The target is a lipoyl-binding domain-containing protein from a Planctomycetaceae bacterium.

Target sequence: MTAPIRLPEIGAGQATLSVSCWLVDTGELVDLGDRVVELVTASSTFDVPAPVAGRLSRIDKPLDADVAVGDILGWIEPEPGT

Starting antibody Fv, numbered sequentially along each chain: VH: EVQLVESGGGLIQPGGSLRLSCAASGFTIRKYDMSWVRQAPGKGLEWVSVINAKGFTFYADSVKGRFTISRDNSKNTLYLQMSSLRAEDTAVYYCARTMYYAFDYWGQGTMVTVSS VL: DIQMTQSPFTLSASVGDRVTITCRASQSVNDFLNWYQQKPGKAPKLLIYAADNLQSGVPSRFSGSESGTDFTLTISSLQPEDFATYYCQQTLYYPHTFGQGTKVEIK

This is the structural model for those sequences.
């Protein structure tokens, strides 16, 4: 089952958040808690961690996309104990 | 192994100040969001404050303006500076680490008693 | 603030029983819902994160589920070590609010 990478409130206040870069490419393995995408405001950066170990399977919010709390940014395919 | 150890609790009079510490080992606190959660005797859990990995801070309304969360990354230590303490601040104070926005490791807690 | 309302507040059960605890959020929290177990004199322990993901080292008799703003923690066959207080918590928005707790007691 794929797992969504969702954005909770991260304390950017009312500032617009956008994707600055994905720190991993699709197909790459990540561990639980690895940072996978960097978001920016005009003044700050924020990282979003992987919710599970697995492969990054899909990016829904590419570079420069605006994002909001509750959005799905991408998806991870969990990999059983490989 | 991940460990969180709180200290600095004690008995204090209303209006007083106290600083709690949470020494972390087995991980680097700079990389995580770190929270304080408290529990009054016989009561449930109440989230108090967080400092996120980028250093932004947030507080429950009940403590806003009186408590300050901070950290010293070189000492791998989280702090809670409490001032203008009230009887209702009496609780065990836990520090907790956040991973995927869940609190995966907790310290053992330190007791703060505010009474005259 | 998002209120998290747990029910029941107290539950009496026997070893081997199937136990279900519910938590209702006052608004959508997506899947940012966690469950914790706390025994007397101890710190809380994470059981379930993101509504239905079992934390490493937690027995498989624990499971979580969601339907809209209603979340459940299920213990499929209660064991002696499961008598404790259980808390739900939302982490979609600050403040990261907890439910009031459900104490599971031996019948």
């Amino acid at each position: 089952m794929t797992a969504p990478i969702r954005l909770p409130e991260i304390g950017a206040g009312q500032a617009t958040l956008s994707v600055s870069c994905w720190l991993v490419d699709t197909g790459e393995l990540v561990d639980l808690g690895d940072r996978v995408v960097e978001l920016v405001t005009a003044s700050s950066t924020f990282d979003v961690p992987a919710p599970v170990a697995g492969r990054l399977s899909r990016i829904d919010k590419p570079l420069d996309a605006d994002v909001a709390v509750g959005d799905i940014l991408g998806w991870i395919e969990p990999e059983p104990g490989t | 192994e991940v460990q969180l150890v709180e200290s600095g609790g004690g008995l204090i009079q209303p209006g007083g100040s106290l600083r709690l510490s949470c020494a972390a080992s087995g991980f680097t606190i700079r990389k995580y969001d770190m929270s304080w959660v408290r529990q009054a005797p016989g009561k449930g859990l109440e989230w108090v404050s967080v400092i996120n990995a980028k250093g932004f801070t947030f507080y429950a309304d009940s403590v806003k303006g009186r408590f300050t969360i901070s950290r010293d990354n070189s000492k791998n230590t989280l702090y809670l500076q409490m001032s203008s303490l009230r009887a209702e601040d009496t609780a065990v104070y836990y520090c907790a680490r956040t991973m995927y926005y869940a609190f995966d490791y907790w310290g053992q807690g330190t007791m703060v008693t505010v009474s005259s | 603030d998002i209120q998290m309302t747990q029910s029941p507040f107290t539950l009496s059960a026997s070893v081997g029983d199937r136990v279900t605890i519910t938590c209702r959020a006052s608004q959508s929290v997506n899947d940012f819902l966690n469950w914790y177990q706390q025994k007397p004199g101890k710190a809380p322990k994470l059981l379930i994160y993101a509504a239905d993901n079992l934390q490493s080292g937690v027995p498989s008799r624990f499971s979580g589920s969601e339907s809209g703003t209603d979340f459940t923690l299920t213990i499929s066959s209660l064991q002696p070590e499961d008598f404790a207080t259980y808390y739900c918590q939302q982490t979609l928005y600050y403040p990261h609010t907890f439910g009031q707790g459900t104490k599971v007691e031996i019948k």

Every structure and outcome here reflects how a computation sees the interface, and none is a laboratory measurement.

The first mutant makes the heavy-chain replacements Y32W, A53D and Y101F. Tyr32 in CDR-H1 and Ala53 in CDR-H2 have no steady contact with the target, while Tyr101 in CDR-H3 rests on target Pro8 and Pro49. This mutant is predicted to bind the target better than the starting design, and it becomes the incumbent, the design on which further replacements are made.

Asp53 forms a salt bridge with target Arg35, though it also lies near the like charge of target Asp47. Trp32 grazes Arg35, and Phe101 keeps its hold on the prolines without the hydroxyl. Nearby, heavy-chain Lys54 trades a hydrogen bond to target Thr45 for a salt bridge with Asp47. The added charge pairing plausibly helps, but the credit cannot be divided among the replacements.

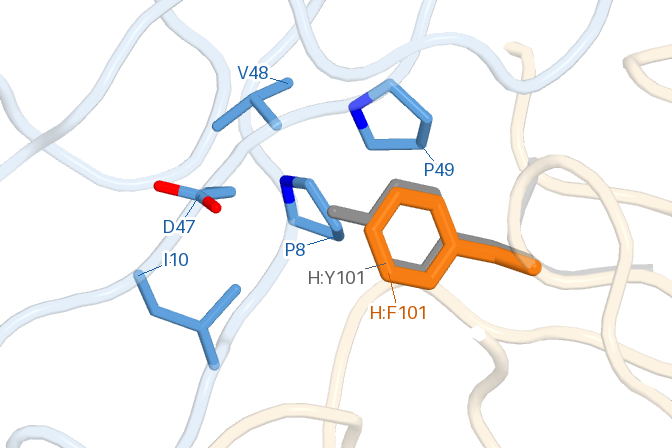
Heavy-chain Y101F near target Pro8 and Pro49, with the old side chain in gray, the new one in orange and target residues in blue. Here and below, any dashes link polar atoms that lie close in one sampled model; only those that persist from model to model count as bonds in the text.

Next come heavy-chain K31Y and F101K with light-chain Y93R. Lys31 hydrogen-bonds through its backbone to target Arg35, Phe101 covers the two prolines, and Tyr93 in CDR-L3 lies against target Glu9 and Val69. The predicted interaction with the target is greatly weakened, and the incumbent stays. No reliable bound structure emerges, so there are no new contacts to read. Putting charges where rings covered nonpolar surface is a likely cost.

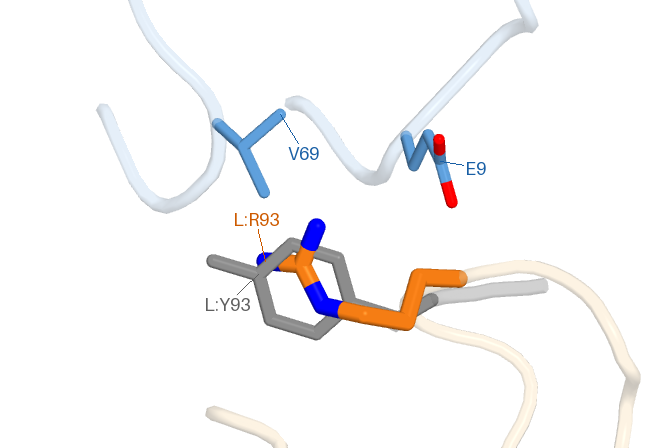
Light-chain Y93R, laid onto the earlier pose, beside target Glu9 and Val69.

The light chain now takes D31E, L92R and Y94E. Asp31 in CDR-L1 forms a salt bridge with target Arg6. In CDR-L3, Leu92 touches target Pro8 and Val69, Tyr94 touches target Glu9 and Ile10, and both hydrogen-bond to Glu9 through their backbones. For predicted binding, this set is harmful, and it is dropped.

Glu31 keeps the salt bridge, and the backbone bonds survive. However, Arg92 loses the leucine's packing, and Glu94 loses the tyrosine's while bringing a negative charge close to Glu9. A new hydrogen bond from Glu94 to the backbone of target Gly11 apparently does not make up the difference.

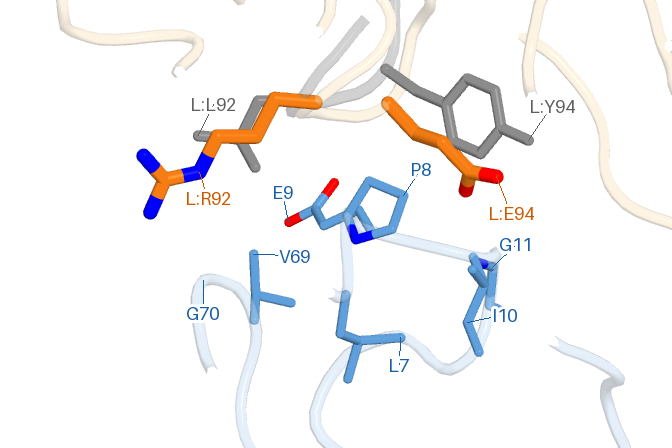
Light-chain L92R and Y94E among target Pro8, Glu9, Ile10, Gly11 and Val69.

Heavy-chain D53P is combined with light-chain Y49W and Y94Q. Asp53 pairs with target Arg35, and Tyr94 lies on target Glu9 and Ile10. Tyr49, a framework residue, touches target Leu32 and hydrogen-bonds to the backbone of target Pro51. Following these replacements, the antibody is expected to bind far more weakly, so none is kept. The model cannot place it with confidence. Proline cannot form a salt bridge, tryptophan lacks the tyrosine hydroxyl and glutamine has no ring, so any of them could be responsible.

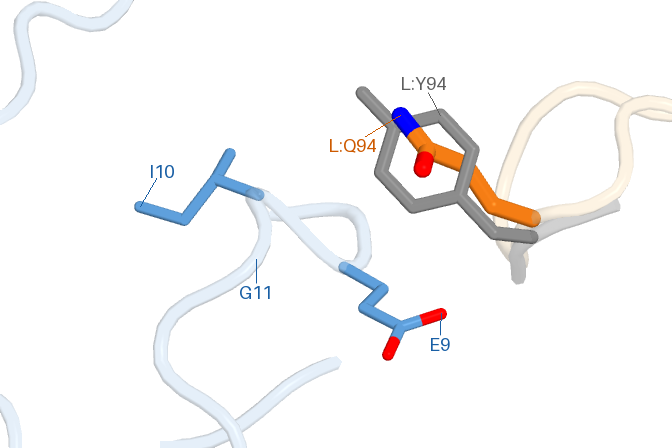
Light-chain Y94Q, laid onto the earlier pose, near target Glu9, Ile10 and Gly11.

Another mutant carries heavy-chain Y100D and light-chain F32Y and Y49Q. Tyr100 in CDR-H3 spans target Pro49, Ala50 and Pro51 and hydrogen-bonds to the backbone of target Arg6. Phe32 in CDR-L1 covers target Arg6, Leu7 and Pro8, and Tyr49 meets target Leu32 and Pro51. With these introduced, predicted affinity falls sharply, and the incumbent stands. The bound arrangement is uncertain. Aspartate is a small, strongly hydrated substitute for a ring lying on prolines, and the mild-looking F32Y cannot be judged in such company.

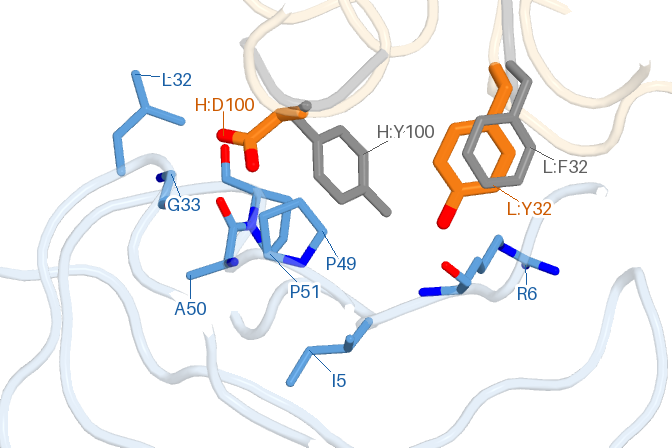
Heavy-chain Y100D and light-chain F32Y, laid onto the earlier pose, with target Arg6, Pro49, Ala50 and Pro51.

Heavy-chain Y100R is paired with light-chain Y93W. The outgoing Tyr100 lies along target Pro49 to Pro51, and Tyr93 against target Glu9 and Val69. This mutant is predicted to bind much worse and is set aside, with no dependable structure to inspect. Both charges have now fared badly at position 100, which suggests that the proline-rich patch prefers an uncharged ring, although neither was tested alone.

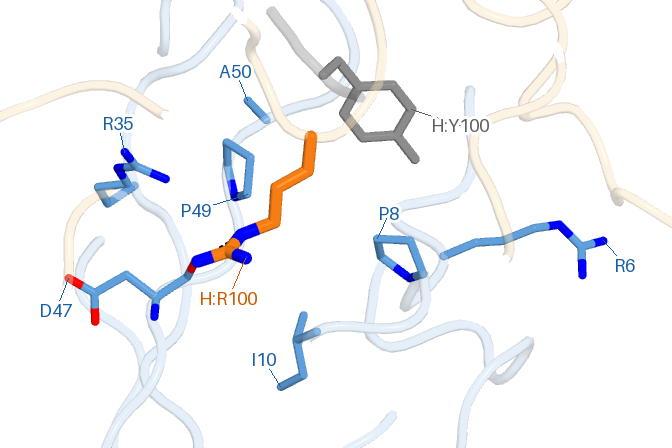
Heavy-chain Y100R with target Arg6, Pro8, Pro49 and Ala50.

The next replacements are heavy-chain K31R and light-chain N30L. Lys31 has its backbone hydrogen bond to target Arg35, and Asn30 in CDR-L1 only brushes target Arg6 and Gly70. The computed interaction with the target is strengthened, and this mutant becomes the incumbent.

Leu30 settles against Gly70, while Arg31 makes no lasting target contact. Glycine has no side chain, so it leaves backbone exposed for a nonpolar group to cover. That makes the leucine the more visible explanation, but a contribution from the arginine cannot be excluded.

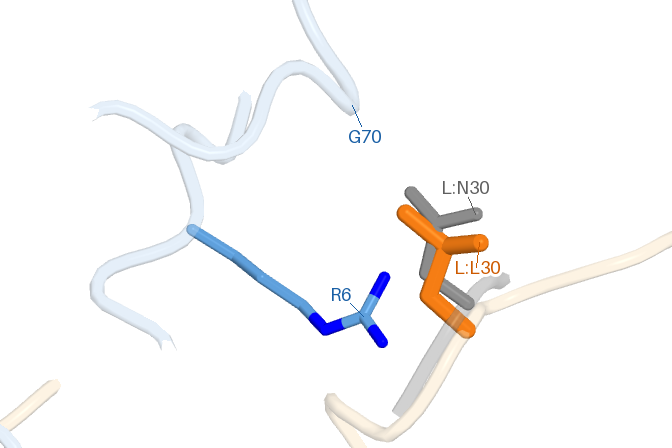
Light-chain N30L beside target Arg6 and Gly70.

In heavy-chain CDR-H2, N52L, K54L and F56L are made together. Asn52 makes only glancing contact with target Ile10 and Phe46. Lys54 lies along target Thr45 and Phe46 and pairs with target Asp47, and Phe56 touches target Ser44 and Phe46. For predicted binding, the combination is beneficial, and it is carried forward as the incumbent.

The leucines all gather on Phe46, with Leu54 also touching Thr45 and Asp47, and heavy-chain Phe58 gains contact with Ile10. The lysine's salt bridge is gone. An exposed charge pair competes with water and often contributes little, so enclosing the target's phenyl ring in nonpolar side chains may well be worth more.

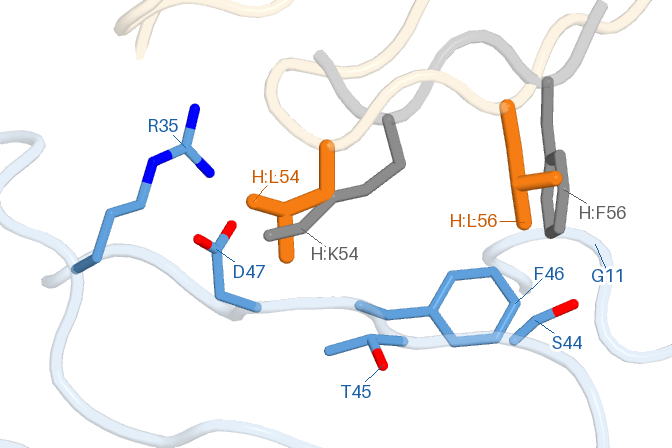
Heavy-chain K54L and F56L along target Ser44, Thr45, Phe46 and Asp47.

Heavy-chain D33R and L52R are tried with light-chain L30D. Asp33 in CDR-H1 forms a salt bridge with target Arg35, Leu52 touches target Phe46, and Leu30 covers target Gly70. Following these changes, the modelled binding is far weaker, and the incumbent is retained. No convincing complex is found. Arg33 would face a like charge in Arg35, and the other replacements put charges at nonpolar contacts.

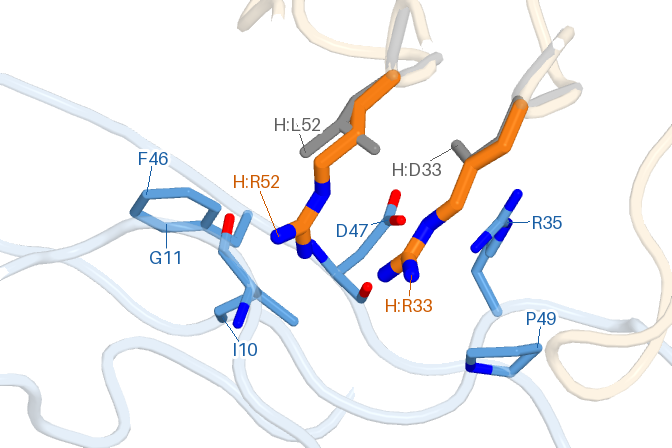
Heavy-chain L52R and D33R, laid onto the earlier pose, near target Arg35, Phe46 and Asp47.

The light-chain pair F32R and Y94H acts on rings at either side of target Pro8: Phe32 lies on target Arg6 to Pro8, and Tyr94 on target Glu9 and Ile10. With these introduced, expected affinity drops steeply, and both are discarded. The antibody's placement is unresolved. Arginine at position 32 would probably repel Arg6, and histidine offers less packing surface than tyrosine.

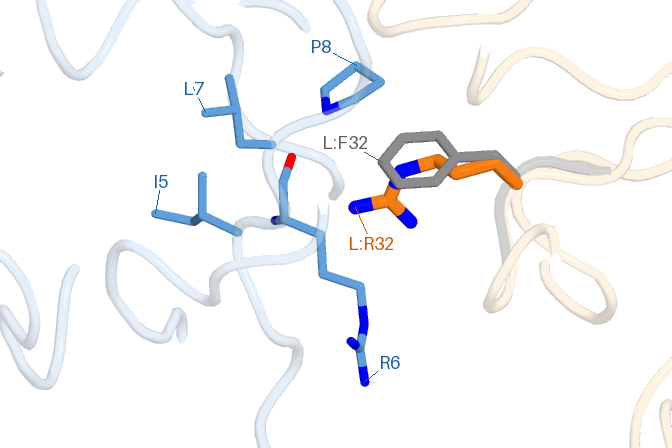
Light-chain F32R, laid onto the earlier pose, beside target Arg6, Leu7 and Pro8.

The heavy chain next receives L52P and F101R, where Leu52 contacts target Phe46 and Phe101 contacts target Pro8 and Pro49. The mutant is predicted to bind much worse, leaving the incumbent in place.

Pro52 has no steady contact. Arg101 still touches Pro8 and gains a hydrogen bond to the backbone of target Glu9, but it loses Pro49. Farther away, light-chain Asp31 loses its salt bridge with target Arg6, and light-chain Tyr49 its bond to target Pro51. The changes seem to disturb the fit across both chains, which a new hydrogen bond does not repair.

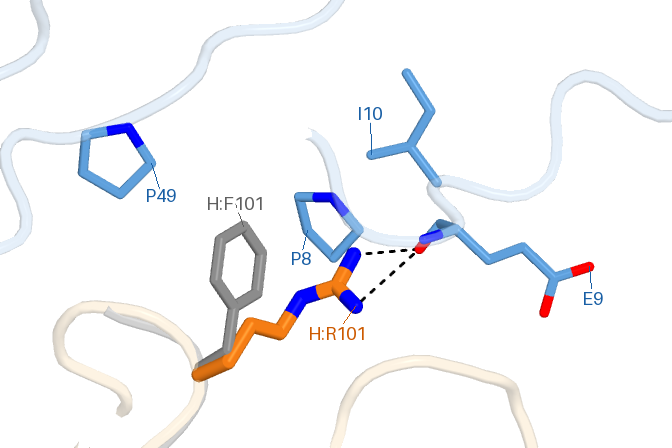
Heavy-chain F101R with target Pro8, Glu9, Ile10 and Pro49.

Light-chain L30R, D31Y and Y49W follow. Leu30 sits on target Gly70, Asp31 pairs with target Arg6, and Tyr49 meets target Leu32 and Pro51. The predicted interaction is severely weakened, and the mutant is not kept. Its binding geometry is unclear, but removing the acid that partners Arg6 while adding a positive charge next door is a plausible cause.

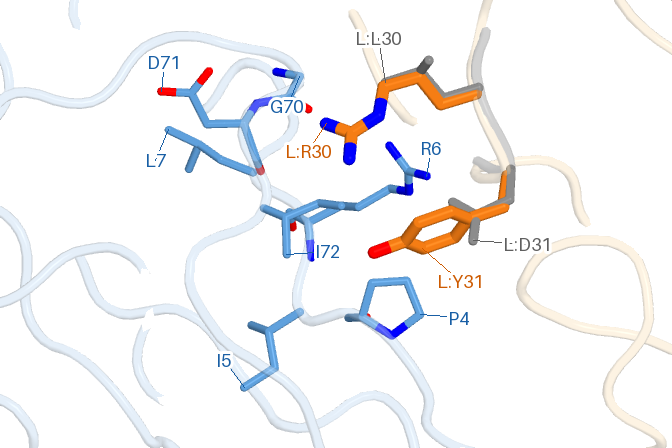
Light-chain L30R and D31Y, laid onto the earlier pose, near target Arg6, Gly70 and Asp71.

Heavy-chain L54Q is joined by light-chain Y94F. Leu54 runs along target Thr45 to Asp47, and Tyr94 contacts target Glu9 and Ile10. For computed binding, the pair is very harmful, and the incumbent remains.

Gln54 touches only Phe46, and Phe94 keeps its contacts with Glu9 but leaves Ile10. In the heavy chain, Leu52 loses Phe46, Phe58 loses Ile10 and Asp33 loses its salt bridge with target Arg35. Modest chemical changes thus appear to loosen a whole neighborhood, though which one triggers this is unknown.

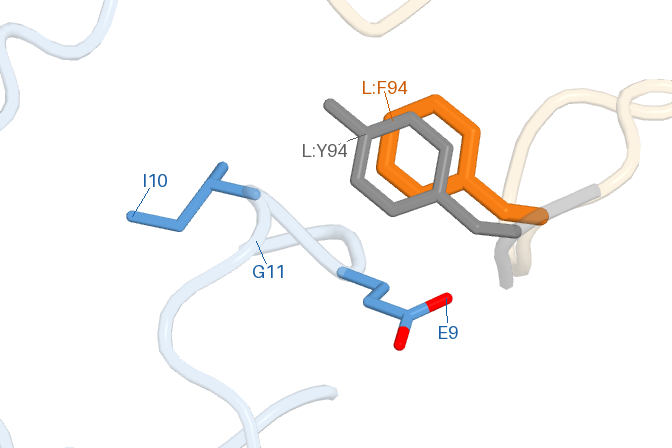
Light-chain Y94F beside target Glu9, Ile10 and Gly11.

Heavy-chain F58Y comes with light-chain Y93D and Y94N. Phe58 in CDR-H2 covers target Ile10 and Gly11, Tyr93 touches target Glu9 and Val69, and Tyr94 touches Glu9 and Ile10. After these replacements, the antibody is predicted to bind far more weakly, and they are dropped. No trustworthy structure results. CDR-L3 gives up neighboring rings and gains an acid near Glu9, which may matter more than the hydroxyl added at position 58.

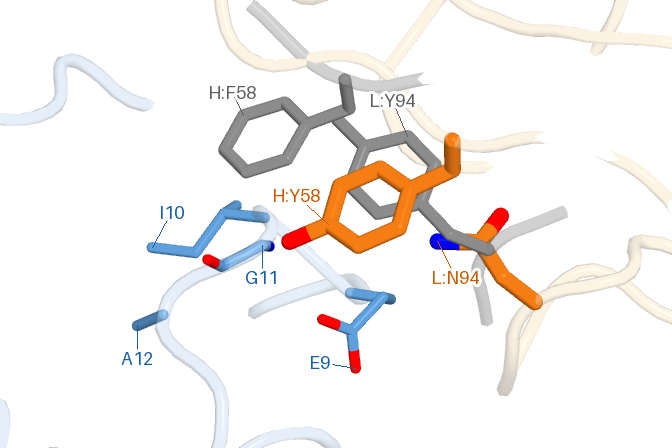
Heavy-chain F58Y and light-chain Y94N, laid onto the earlier pose, along target Glu9 to Ala12.

Heavy-chain D53A, L54N and L56G all fall in CDR-H2, where Asp53 pairs with target Arg35 and the leucines contact target Phe46. With these introduced, modelled affinity falls a long way, so the incumbent is unchanged.

Ala53 and Gly56 make no steady contact, and Asn54 exchanges its packing for a hydrogen bond to the backbone of target Thr45. Heavy-chain Asp33 also loses its salt bridge. Arg35 is left without its acidic partners and Phe46 with less cover, which together probably explain the decline.

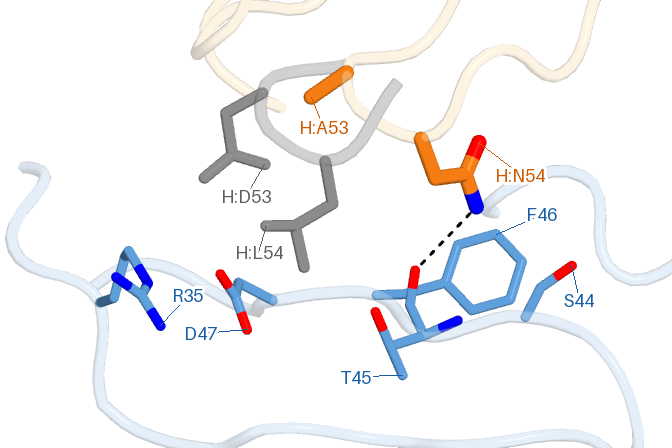
Heavy-chain L54N and D53A near target Arg35, Thr45, Phe46 and Asp47.

Heavy-chain D53E and F101D are combined with light-chain N53T. Asp53 pairs with target Arg35, Phe101 lies on target Pro8 and Pro49, and Asn53 in CDR-L2 just grazes target Val52. The mutant is expected to bind much worse and is set aside. Its position on the target is uncertain. Burying a carboxylate against prolines is the likeliest cost, so little can be learned about the two gentler replacements.

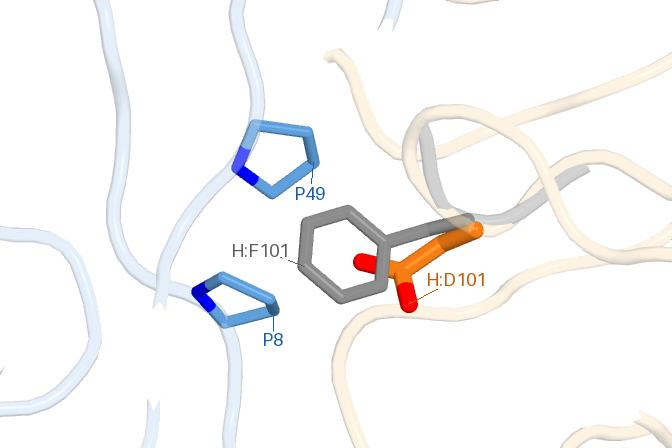
Heavy-chain F101D, laid onto the earlier pose, with target Pro8 and Pro49.

Heavy-chain D53Q and F101V accompany light-chain L92E. Asp53 holds target Arg35, Phe101 and Leu92 both touch target Pro8, and Leu92 also contacts target Val69 and bonds to the backbone of target Glu9. The computed interaction is greatly weakened, and the incumbent stays. With no reliable complex to examine, the suspects are the neutralized salt bridge, the short reach of valine and an acid placed near Glu9.

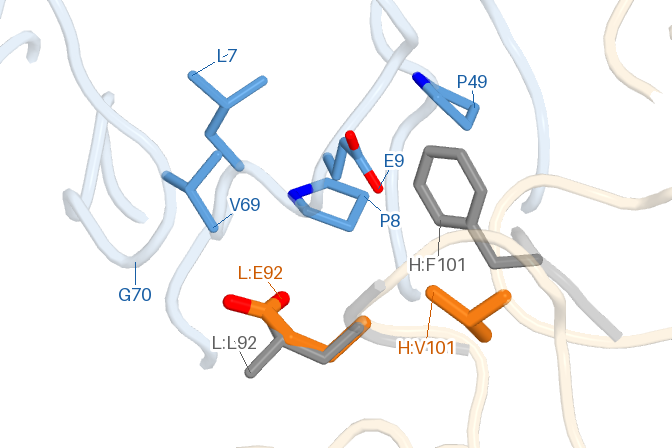
Light-chain L92E and heavy-chain F101V, laid onto the earlier pose, near target Pro8, Glu9, Pro49 and Val69.

Heavy-chain D53P is paired with light-chain L30R, replacing the partner of target Arg35 and the leucine on target Gly70. For predicted binding, this is very harmful, and neither replacement is kept. The model again settles on no clear arrangement. Proline removes the charge and constrains the CDR-H2 backbone, while arginine may clash electrostatically with nearby target Arg6.

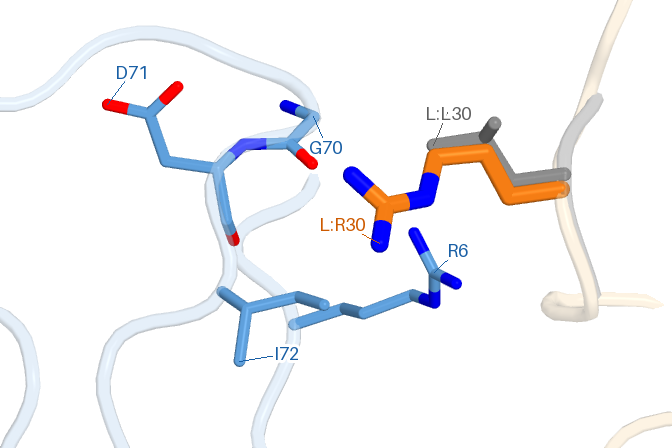
Light-chain L30R, laid onto the earlier pose, near target Arg6, Gly70 and Asp71.

The best design overall is the incumbent carrying heavy-chain K31R, Y32W, N52L, A53D, K54L, F56L and Y101F, together with light-chain N30L. It is predicted to bind far better than the starting antibody, and its interface is modelled with confidence.

Final sequence: VH: EVQLVESGGGLIQPGGSLRLSCAASGFTIRRWDMSWVRQAPGKGLEWVSVILDLGLTFYADSVKGRFTISRDNSKNTLYLQMSSLRAEDTAVYYCARTMYFAFDYWGQGTMVTVSS VL: DIQMTQSPFTLSASVGDRVTITCRASQSVLDFLNWYQQKPGKAPKLLIYAADNLQSGVPSRFSGSESGTDFTLTISSLQPEDFATYYCQQTLYYPHTFGQGTKVEIK

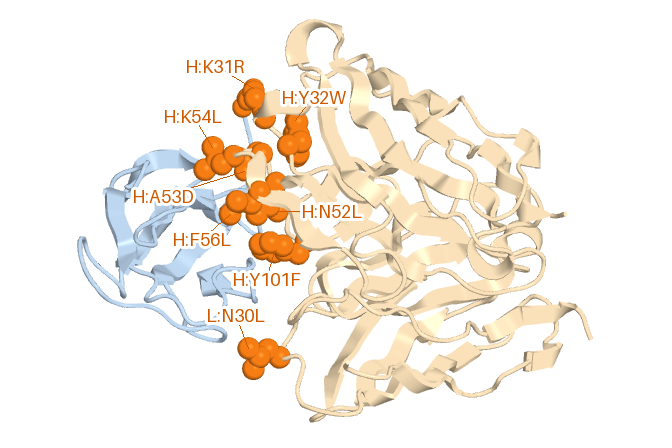
The whole final complex, with the target in pale blue, the antibody in pale orange and the side chains that differ from the start as orange spheres.

Because replacements always came in groups, the preferences at single positions are inferences. The predictions favor nonpolar cover for the target's prolines and Phe46. That means aromatic rings at heavy-chain 100 and 101 and light-chain 32 over target Pro8 and Pro49 to Pro51, and leucines at heavy-chain 52, 54 and 56 around Phe46. Light-chain Leu92, Tyr93 and Tyr94, with heavy-chain Phe58, hold the target loop from Pro8 to Gly11 through packing and backbone hydrogen bonds. Light-chain Leu30 covers target Gly70, and light-chain Tyr49 meets target Leu32 and Pro51.

The predictions also favor acids facing the target's arginines: heavy-chain Asp33 and Asp53 for Arg35, and light-chain Asp31 for Arg6. They disfavor charged or small polar side chains at the packing positions, positive charges beside those arginines, acids beside target Glu9 and prolines at heavy-chain 52 or 53. Against this target, giving up close packing for an extra hydrogen bond is predicted to be a poor trade.